# A nanobody against a glutathione-dependent peroxiredoxin

How can a binder cover exposed hydrophobic side chains while accommodating the charges and backbone groups around them? That was the problem posed by this surface of helices and loops on a glutathione-dependent peroxiredoxin from Gammaproteobacteria. Nothing was measured at the bench: all structures and binding outcomes were computed.

The target sequence was: MLFAVPGAFTPTCSAKHLPGYVEHFEQFRKRGIEVLCTAVNDPFVMQAWGRSQLIPDGLHLLPDGNAELARALGLEIDASGSGMGLRSRRYALYADDAVVKALFVEEPGEFKVSAADYVLQHLPD

The starting nanobody was: QVQLVESGGGLVQAGGSLRLSCAASGIISSIQIMGWYRQAPGKERELVAGIYGSGGSTYYADSVKGRFTISRDNAKNTVYLQMNSLKPEDTAVYYCAASTTRNPYELYWGQGTQVTVSS

Predicted structure:
């Protein structure tokens, strides 16, 4: 399971999105699903952000600081109006053996379908 | 906004047990996740156990799984770490930590309590 946030240290990301995956981490682990969090932030920002949260061992923070993953998925967004530059949309992606099985992409400004509890209820397992 | 006070540390022989307590005060309704970290001399602080949300979902590091139990008493706003079958490698300063919805940009920390396990 890969989930993406528009930015480390931003309000919804820090208060809801990442904490939700931290809270439900054991449910993913029991199903044999690895959990990764990505954002268009450099590795130093991502490391500092991880230290601000109770990150279980095995939940990985994946820096996408050059937006390579966001562009490869076609999920980049221009956040220049907020002073954030190029970022990713908020989404969750479930893959099995490198095959994408489900993709949950938020509408701008929303936080619903990419949340850990929603994704757990809608996975094919 | 949140204060955390640990207690229950001490010296114990290998195979023994200790129960750590962490009492939370202040704006406790904003607490989202609580946990126990430990830091041995010369090592980085590591998350040992966590208790998440009002539903009581739990996390344990592999090194303590089956020996440690995290629990909470909602009436007292207190989180406990029951540590059984203690080993010398469990020797560390144990820190209570909390994340909150009102200040999600940093963790709140207790002062720490020393646990020493003699062989």
């Amino acid at each position: 399971m890969l989930f993406a946030v528009p930015g480390a240290f931003t309000p919804t990301c820090s208060a809801k999105h990442l904490p939700g995956y931290v809270e439900h981490f054991e449910q993913f682990r029991k199903r044999g699903i690895e959990v990764l969090c990505t954002a268009v932030n450099d590795p130093f920002v991502m490391q500092a952000w991880g230290r601000s949260q109770l990150i279980p061992d095995g939940l990985h923070l994946l820096p996408d600081g050059n937006a390579e993953l966001a562009r490869a998925l076609g999920l980049e967004i221009d956040a220049s109006g907020s002073g954030m530059g190029l970022r990713s949309r908020r989404y969750a992606l479930y893959a099995d053996d490198a095959v994408v099985k489900a993709l949950f992409v938020e509408e701008p400004g929303e936080f619903k379908v990419s949340a850990a509890d929603y994704v757990l209820q809608h996975l094919p397992d | 906004q949140v204060q955390l006070v640990e207690s229950g540390g001490g010296l114990v022989q290998a195979g023994g047990s200790l129960r750590l307590s962490c009492a939370a005060s202040g704006i406790i309704s904003s607490i989202q996740i609580m946990g126990w970290y430990r830091q041995a001399p010369g090592k980085e602080r590591e998350l040992v156990a966590g208790i998440y949300g009002s539903g009581g979902s739990t996390y344990y590091a592999d090194s303590v799984k089956g020996r440690f139990t995290i629990s909470r008493d909602n009436a007292k706003n207190t989180v406990y770490l029951q540590m059984n079958s203690l080993k010398p490698e469990d020797t560390a300063v144990y820190y209570c930590a909390a994340s909150t919805t009102r200040n999600p940009y940093e963790l709140y920390w207790g002062q720490g309590t020393q646990v020493t396990v003699s062989s």

Numbering ran sequentially along each chain, without an antibody scheme. Every change was made in the binder, and each design was built from the current lead and compared with it.

## The aromatic residues and their neighbors

The first design changed Y to L at position 52 and Y to F at 59, both in CDR2, and Y to F at 105 in CDR3. Y52 had rested on the target's V22 and E23, and Y105 on its F9 and S14. Y59 had covered target F25 and P56 and hydrogen-bonded to the D57 backbone. In predicted binding, the advantage went to the current lead by a wide margin. The variant could not be placed reliably, though losing a ring and the tyrosine hydroxyls may have mattered.

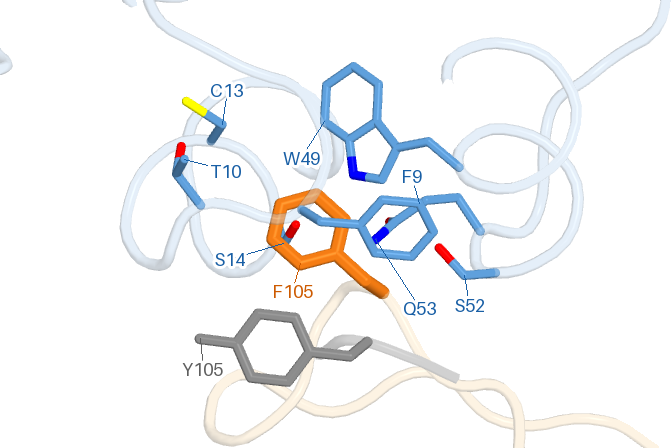
Y to F at 105, overlaid on the earlier pose near target F9, S14 and Q53, with the old side chain gray, the new one orange and the target blue. Dashes in these pictures mark polar contacts in a single prediction; the text follows the consensus of the predictions, so the two can differ.

The second design changed I to M at 33 in CDR1, Y to W at 52, and P to L at 104 in CDR3. I33 had touched the target's P19, V22 and L54. P104 had lain against target S14 and A15, its backbone hydrogen-bonded to Q53. With these changes, predicted affinity fell steeply. No dependable pose emerged, so crowding by the larger side chains remained a guess.

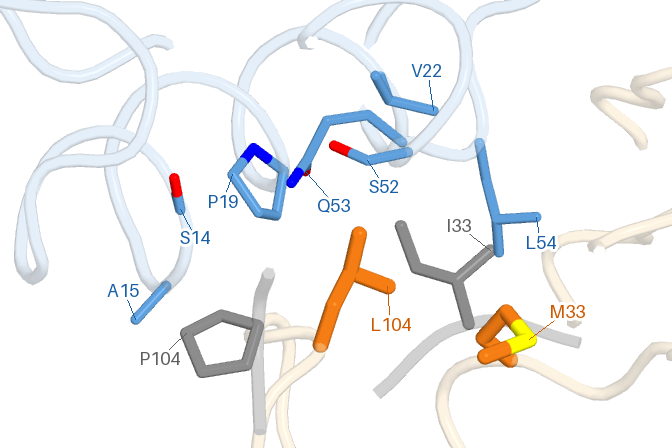
P to L at 104 and I to M at 33, near target S14, A15, P19 and L54.

Next came Y to W at 52, over the target's V22 and E23, with Y to E at 105, beside its F9. The pair seemed highly unfavorable to modelled binding. The pose was uncertain, but a carboxylate would plausibly make a poor partner for a phenyl ring.

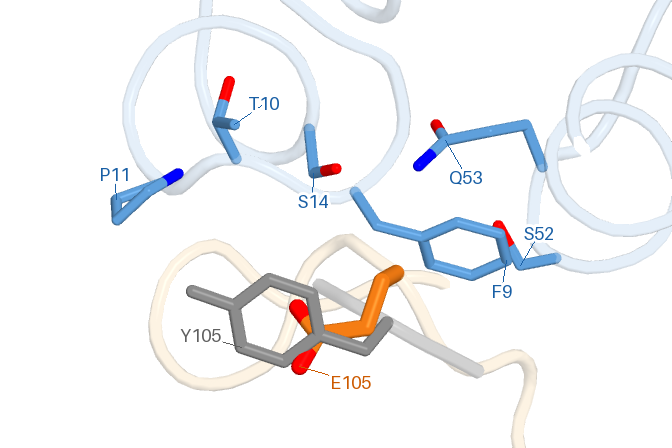
Y to E at 105, overlaid on the earlier pose near target F9, P11 and S14.

The fourth design paired I to M at 33, by the target's P19, V22 and L54, with Y to F at 105, by its F9 and S14. Predicted engagement of the target waned. Even these conservative changes left the pose unresolved, and neither could be blamed alone.

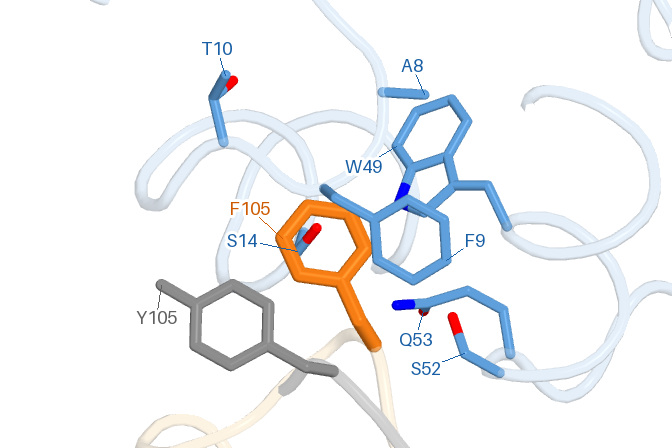
Y to F at 105, overlaid on the earlier pose near target F9, S14 and W49.

Then came P to R at 104, against the target's S14 and A15, and L to F at 107, a CDR3 residue spanning target S52, Q53 and L54. The prediction: a much worse binder. No trustworthy complex was obtained. Proline restricts the backbone, so replacing it may have loosened the loop, while phenylalanine added bulk.

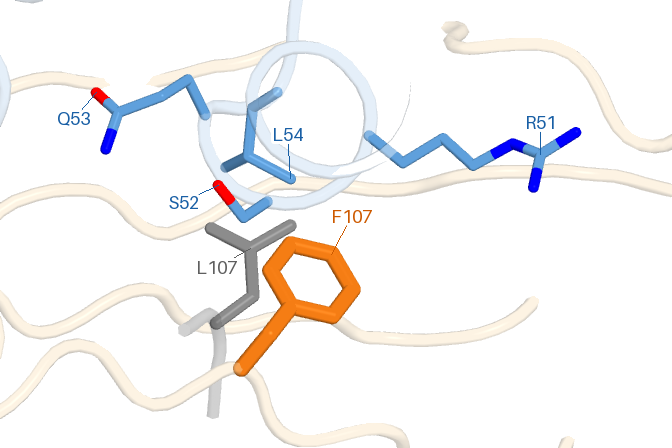
L to F at 107, near target S52, Q53 and L54.

## The edges of CDR2 and CDR3

The sixth design changed G to S at 56 in CDR2 and R to E at 102 in CDR3, neither of which had kept steady contact with the target. This variant was predicted to be the stronger binder, and it became the current lead. S56 only grazed target E23, and E102 stayed clear. Elsewhere, binder L47 moved from target L54 to P56, Y52 from V22 to P19, and Y59 from F25 to V22. The binder seemed to have resettled, but the changed residues' own contacts did not explain the gain.

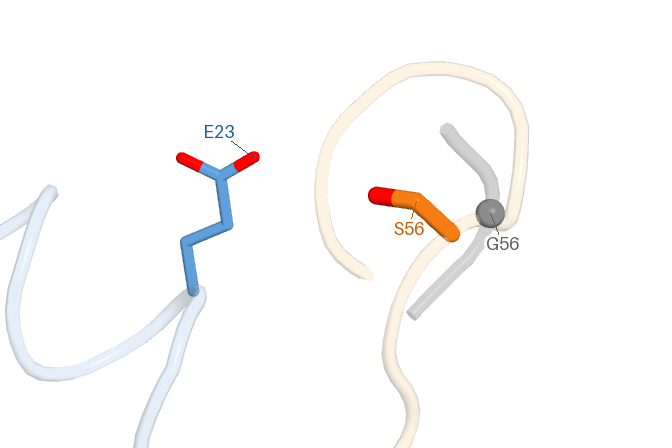
G to S at 56, near target E23.

The seventh changed S to R at 54 in CDR2, with S to K at 99 and T to E at 101 in CDR3. Binder S54 had made no lasting contact, while S99 had brushed target L54 and T101 target A15. Against the current lead, the advantage in predicted binding went to the variant, and all three changes were carried forward.

K99 now hydrogen-bonded to the target's S14 backbone and lay along Q53, which binder L107 released. Binder R54 remained free, and E101 skimmed target A15 and K16. Lysine's reach and terminal hydrogen-bond donor offered a likely explanation, although it was never tested alone.

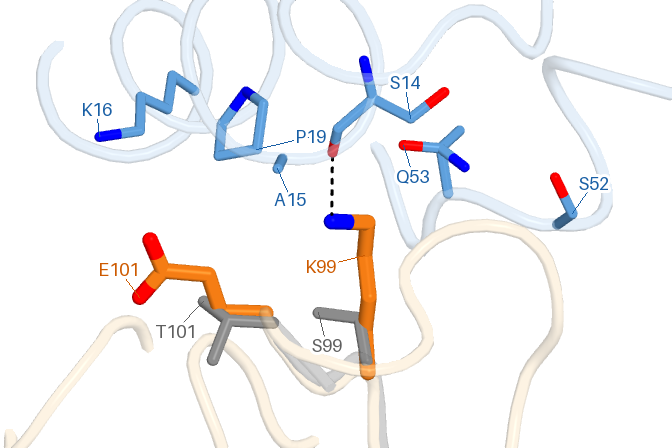
S to K at 99 and T to E at 101, near target S14, A15, K16 and Q53.

The eighth changed S to D at 57 and T to H at 58 in CDR2, plus P to V at 104. Binder S57 had touched target E23 and hydrogen-bonded to its backbone, T58 had grazed E26, and P104 still met S14, A15 and Q53. With these changes, computed affinity dropped sharply.

Binder D57 placed a negative charge near target E23, and H58 still only grazed E26. V104 kept target S14 but lost A15 and the bond to Q53, while binder Q32 and Y52 left P19. Repulsion and a loosened CDR3 could both have contributed.

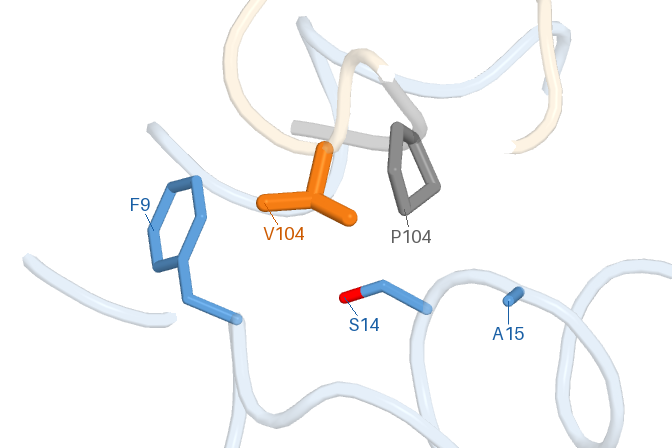
P to V at 104, near target F9, S14 and A15.

## CDR1 and the neighboring loops

The ninth design changed Q to Y at 32 in CDR1, G to R at 55 in CDR2, and Y to L at 105. Q32 had hydrogen-bonded to the target's A15 backbone and touched P19, whereas G55 had no steady partner. Y105 by now covered target F9, P11 and S14, with a backbone hydrogen bond to S52. The combination appeared strongly unfavorable to predicted binding. With no reliable pose, the loss of the glutamine amide and of the ring at 105 were only suspects.

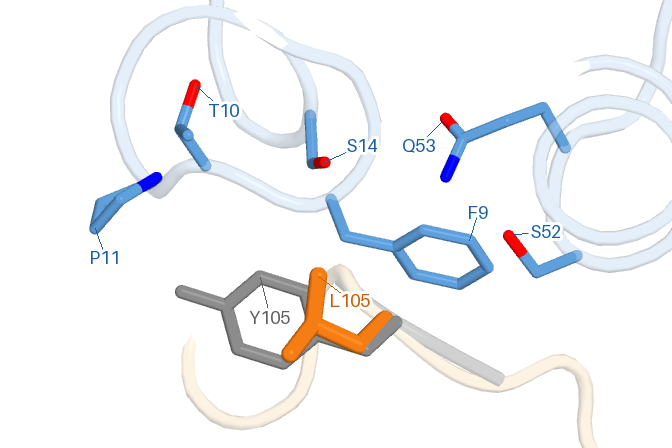
Y to L at 105, near target F9, P11 and S14.

The tenth changed G to S at 35 in CDR1, with A to K at 98 and E to Y at 106 in CDR3. G35 and A98 had lightly touched target L54, and E106 target S52. Modelled engagement waned greatly, and the complex was poorly defined. Lysine at 98 probably pointed toward the nanobody's interior, so the damage may have been to its own structure.

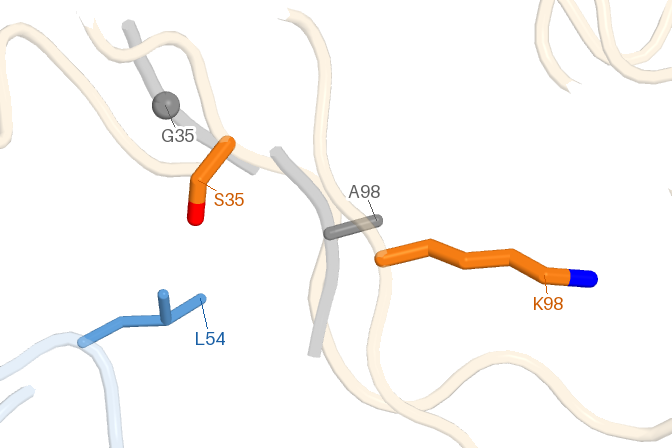
G to S at 35 and A to K at 98, near target L54.

The eleventh changed Q to K at 32, E to I at 101, and Y to T at 105. The old residues had respectively bonded to the target's A15, skimmed its A15 and K16, and covered its F9, P11 and S14. The forecast: a far worse binder, with no credible placement. Like glutamate and leucine before it, threonine probably could not replace a broad ring, though phenylalanine had not sufficed either.

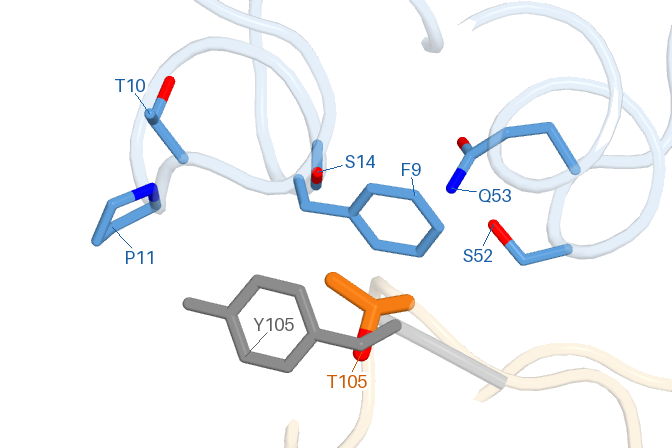
Y to T at 105, near target F9, P11 and S14.

## Around the target's L54

The twelfth design changed I to L at 33, G to K at 35, and P to I at 104. I33 had touched target V22 and L54, G35 had brushed L54, and P104 had met S14, A15 and Q53. This variant was predicted to be much the weaker binder, and its pose was indeterminate. Lysine may not have fitted where glycine sat, and the proline had again been removed.

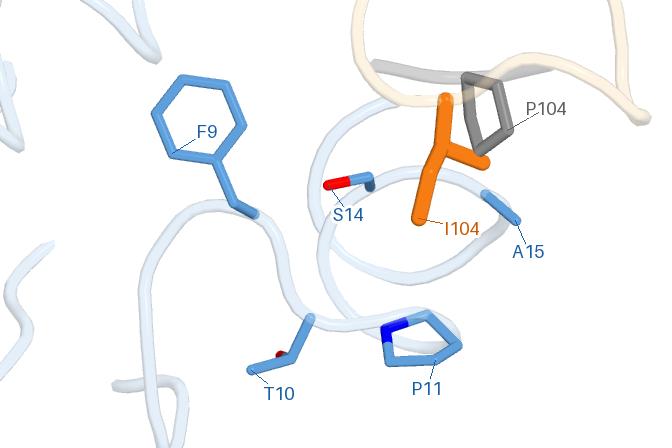
P to I at 104, overlaid on the earlier pose near target F9, S14 and A15.

The thirteenth changed M to W at 34 in CDR1, Y to N at 52, and A to M at 97 in CDR3. M34 and A97 had been marginal neighbors of target L54, while Y52 had rested on P19 and E23. In computed binding, the current lead held a large advantage. The variant found no convincing pose. Positions 34 and 97 usually face inward, where extra bulk could have strained the fold.

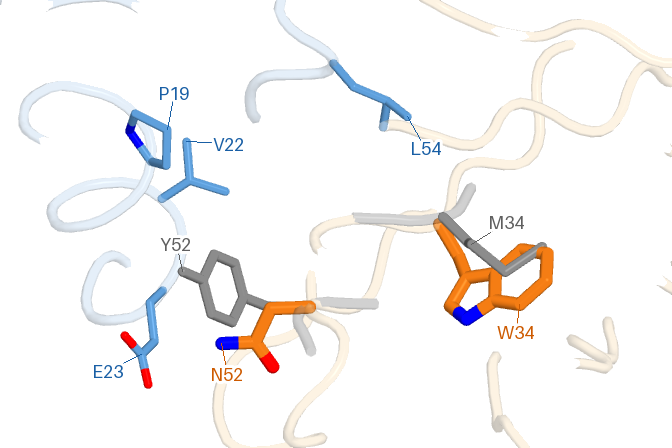
Y to N at 52 and M to W at 34, overlaid on the earlier pose near target P19, E23 and L54.

The fourteenth changed Y to L at 52, A to V at 98, and K to R at 99. Y52 had lain on target P19 and E23, A98 had grazed L54, and K99 had reached S14 and Q53. With these changes, expected affinity fell a long way. No firm pose showed why, but tyrosine's shape at 52 may have been hard to replace with either smaller or larger side chains.

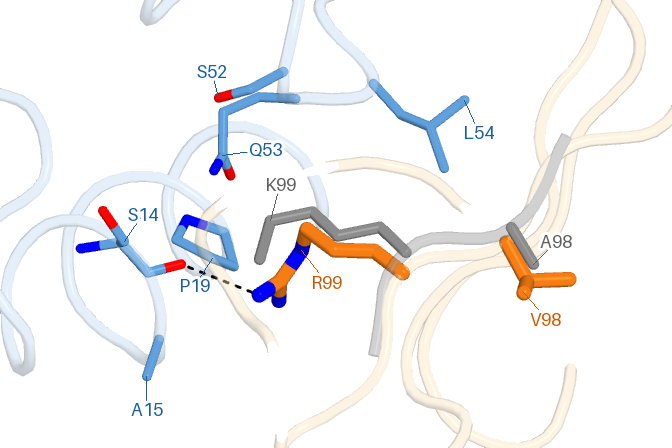
K to R at 99 and A to V at 98, near target S14, Q53 and L54.

The fifteenth changed M to V at 34, which had brushed target L54, and G to R at 55, which had no regular contact. The pair seemed unfavorable to predicted binding. R55 formed a salt bridge with target E23 and a hydrogen bond to H24, while V34 lost touch. Binder L47 and Y59 regained target L54 and F25, but I33 and Y59 left V22, and S57 lost its bond to E23. The salt bridge apparently did not pay for the rearrangement.

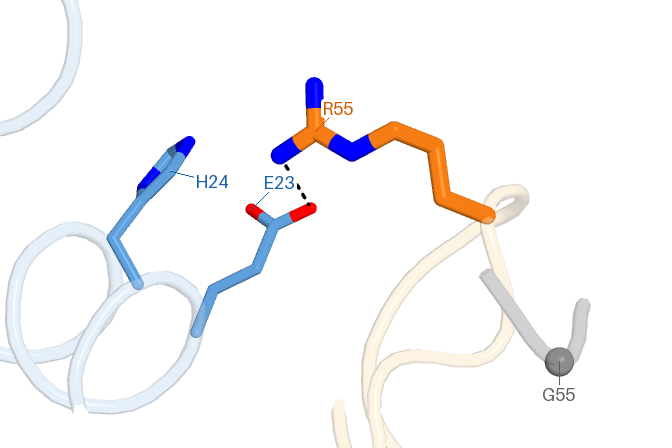
G to R at 55, near target E23 and H24, with the old binder overlaid on the new pose.

The sixteenth changed I to G at 33, M to V at 34, and G to R at 55. I33 had touched target V22 and L54, M34 had grazed L54, and G55 had been free. Predicted engagement intensified, and this became the current lead.

G33 and V34 only brushed target L54, and R55 skimmed H24 and Q27. Binder Y52 left target P19 to cover V22 and L54 and hydrogen-bond to the L54 backbone, a bond that Y59 gave up along with its V22 contact. Only G33 distinguished this design from the fifteenth, so it earned the credit in this background. Removing the side chain probably made room for Y52, as methionine and leucine could not have done.

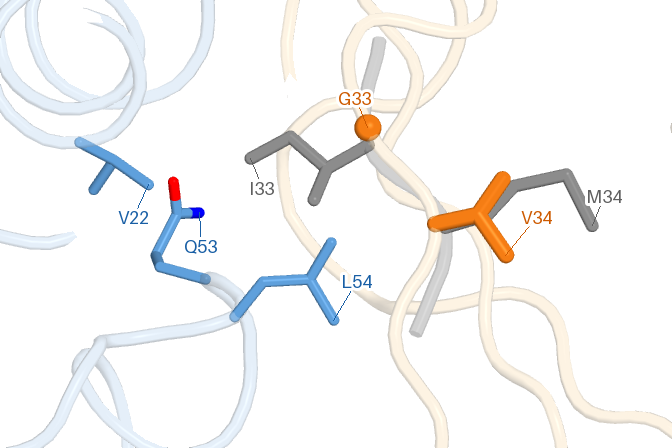
I to G at 33 and M to V at 34, near target V22, Q53 and L54.

## The whole interface

The sixteenth design was the best overall, carrying G33, V34, R54, R55, S56, K99, E101 and E102. It was predicted to bind far better than the start, with moderate confidence in its interface.

Its sequence was: QVQLVESGGGLVQAGGSLRLSCAASGIISSIQGVGWYRQAPGKERELVAGIYGRRSSTYYADSVKGRFTISRDNAKNTVYLQMNSLKPEDTAVYYCAAKTEENPYELYWGQGTQVTVSS

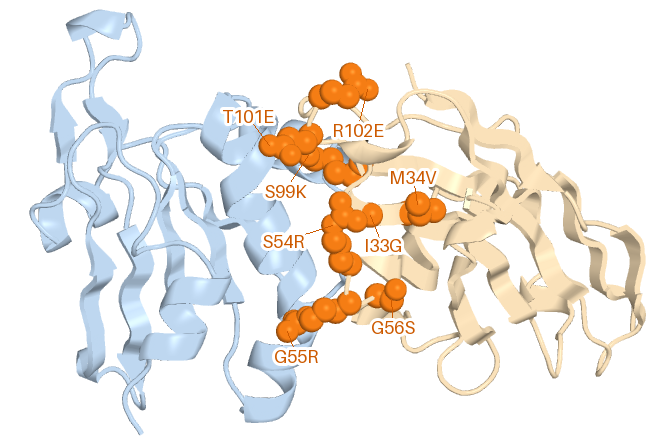
The final complex, with the target pale blue, the binder pale orange and side chains that differ from the start as orange spheres.

The predictions favored surrounding the target's L54 with binder Y37, Y52, L107 and the hydrocarbon stem of K99, with glycine at 33 apparently leaving room. They favored tyrosine at 52 over target V22 and E23, at 59 over P56, and at 105 over F9, P11 and S14. Proline suited 104, against target S14 and A15. Polar anchors mostly went to the target's backbone: Q32 to A15, Y52 to L54, S57 to E23, Y59 to D57 and K99 to S14.

The predictions disfavored designs that replaced Y52, P104 or Y105, enlarged positions 35, 97 or 98, or put an acid at 57 near target E23, though each of these came with other changes. They also cautioned against gaining a peripheral salt bridge at the expense of central packing.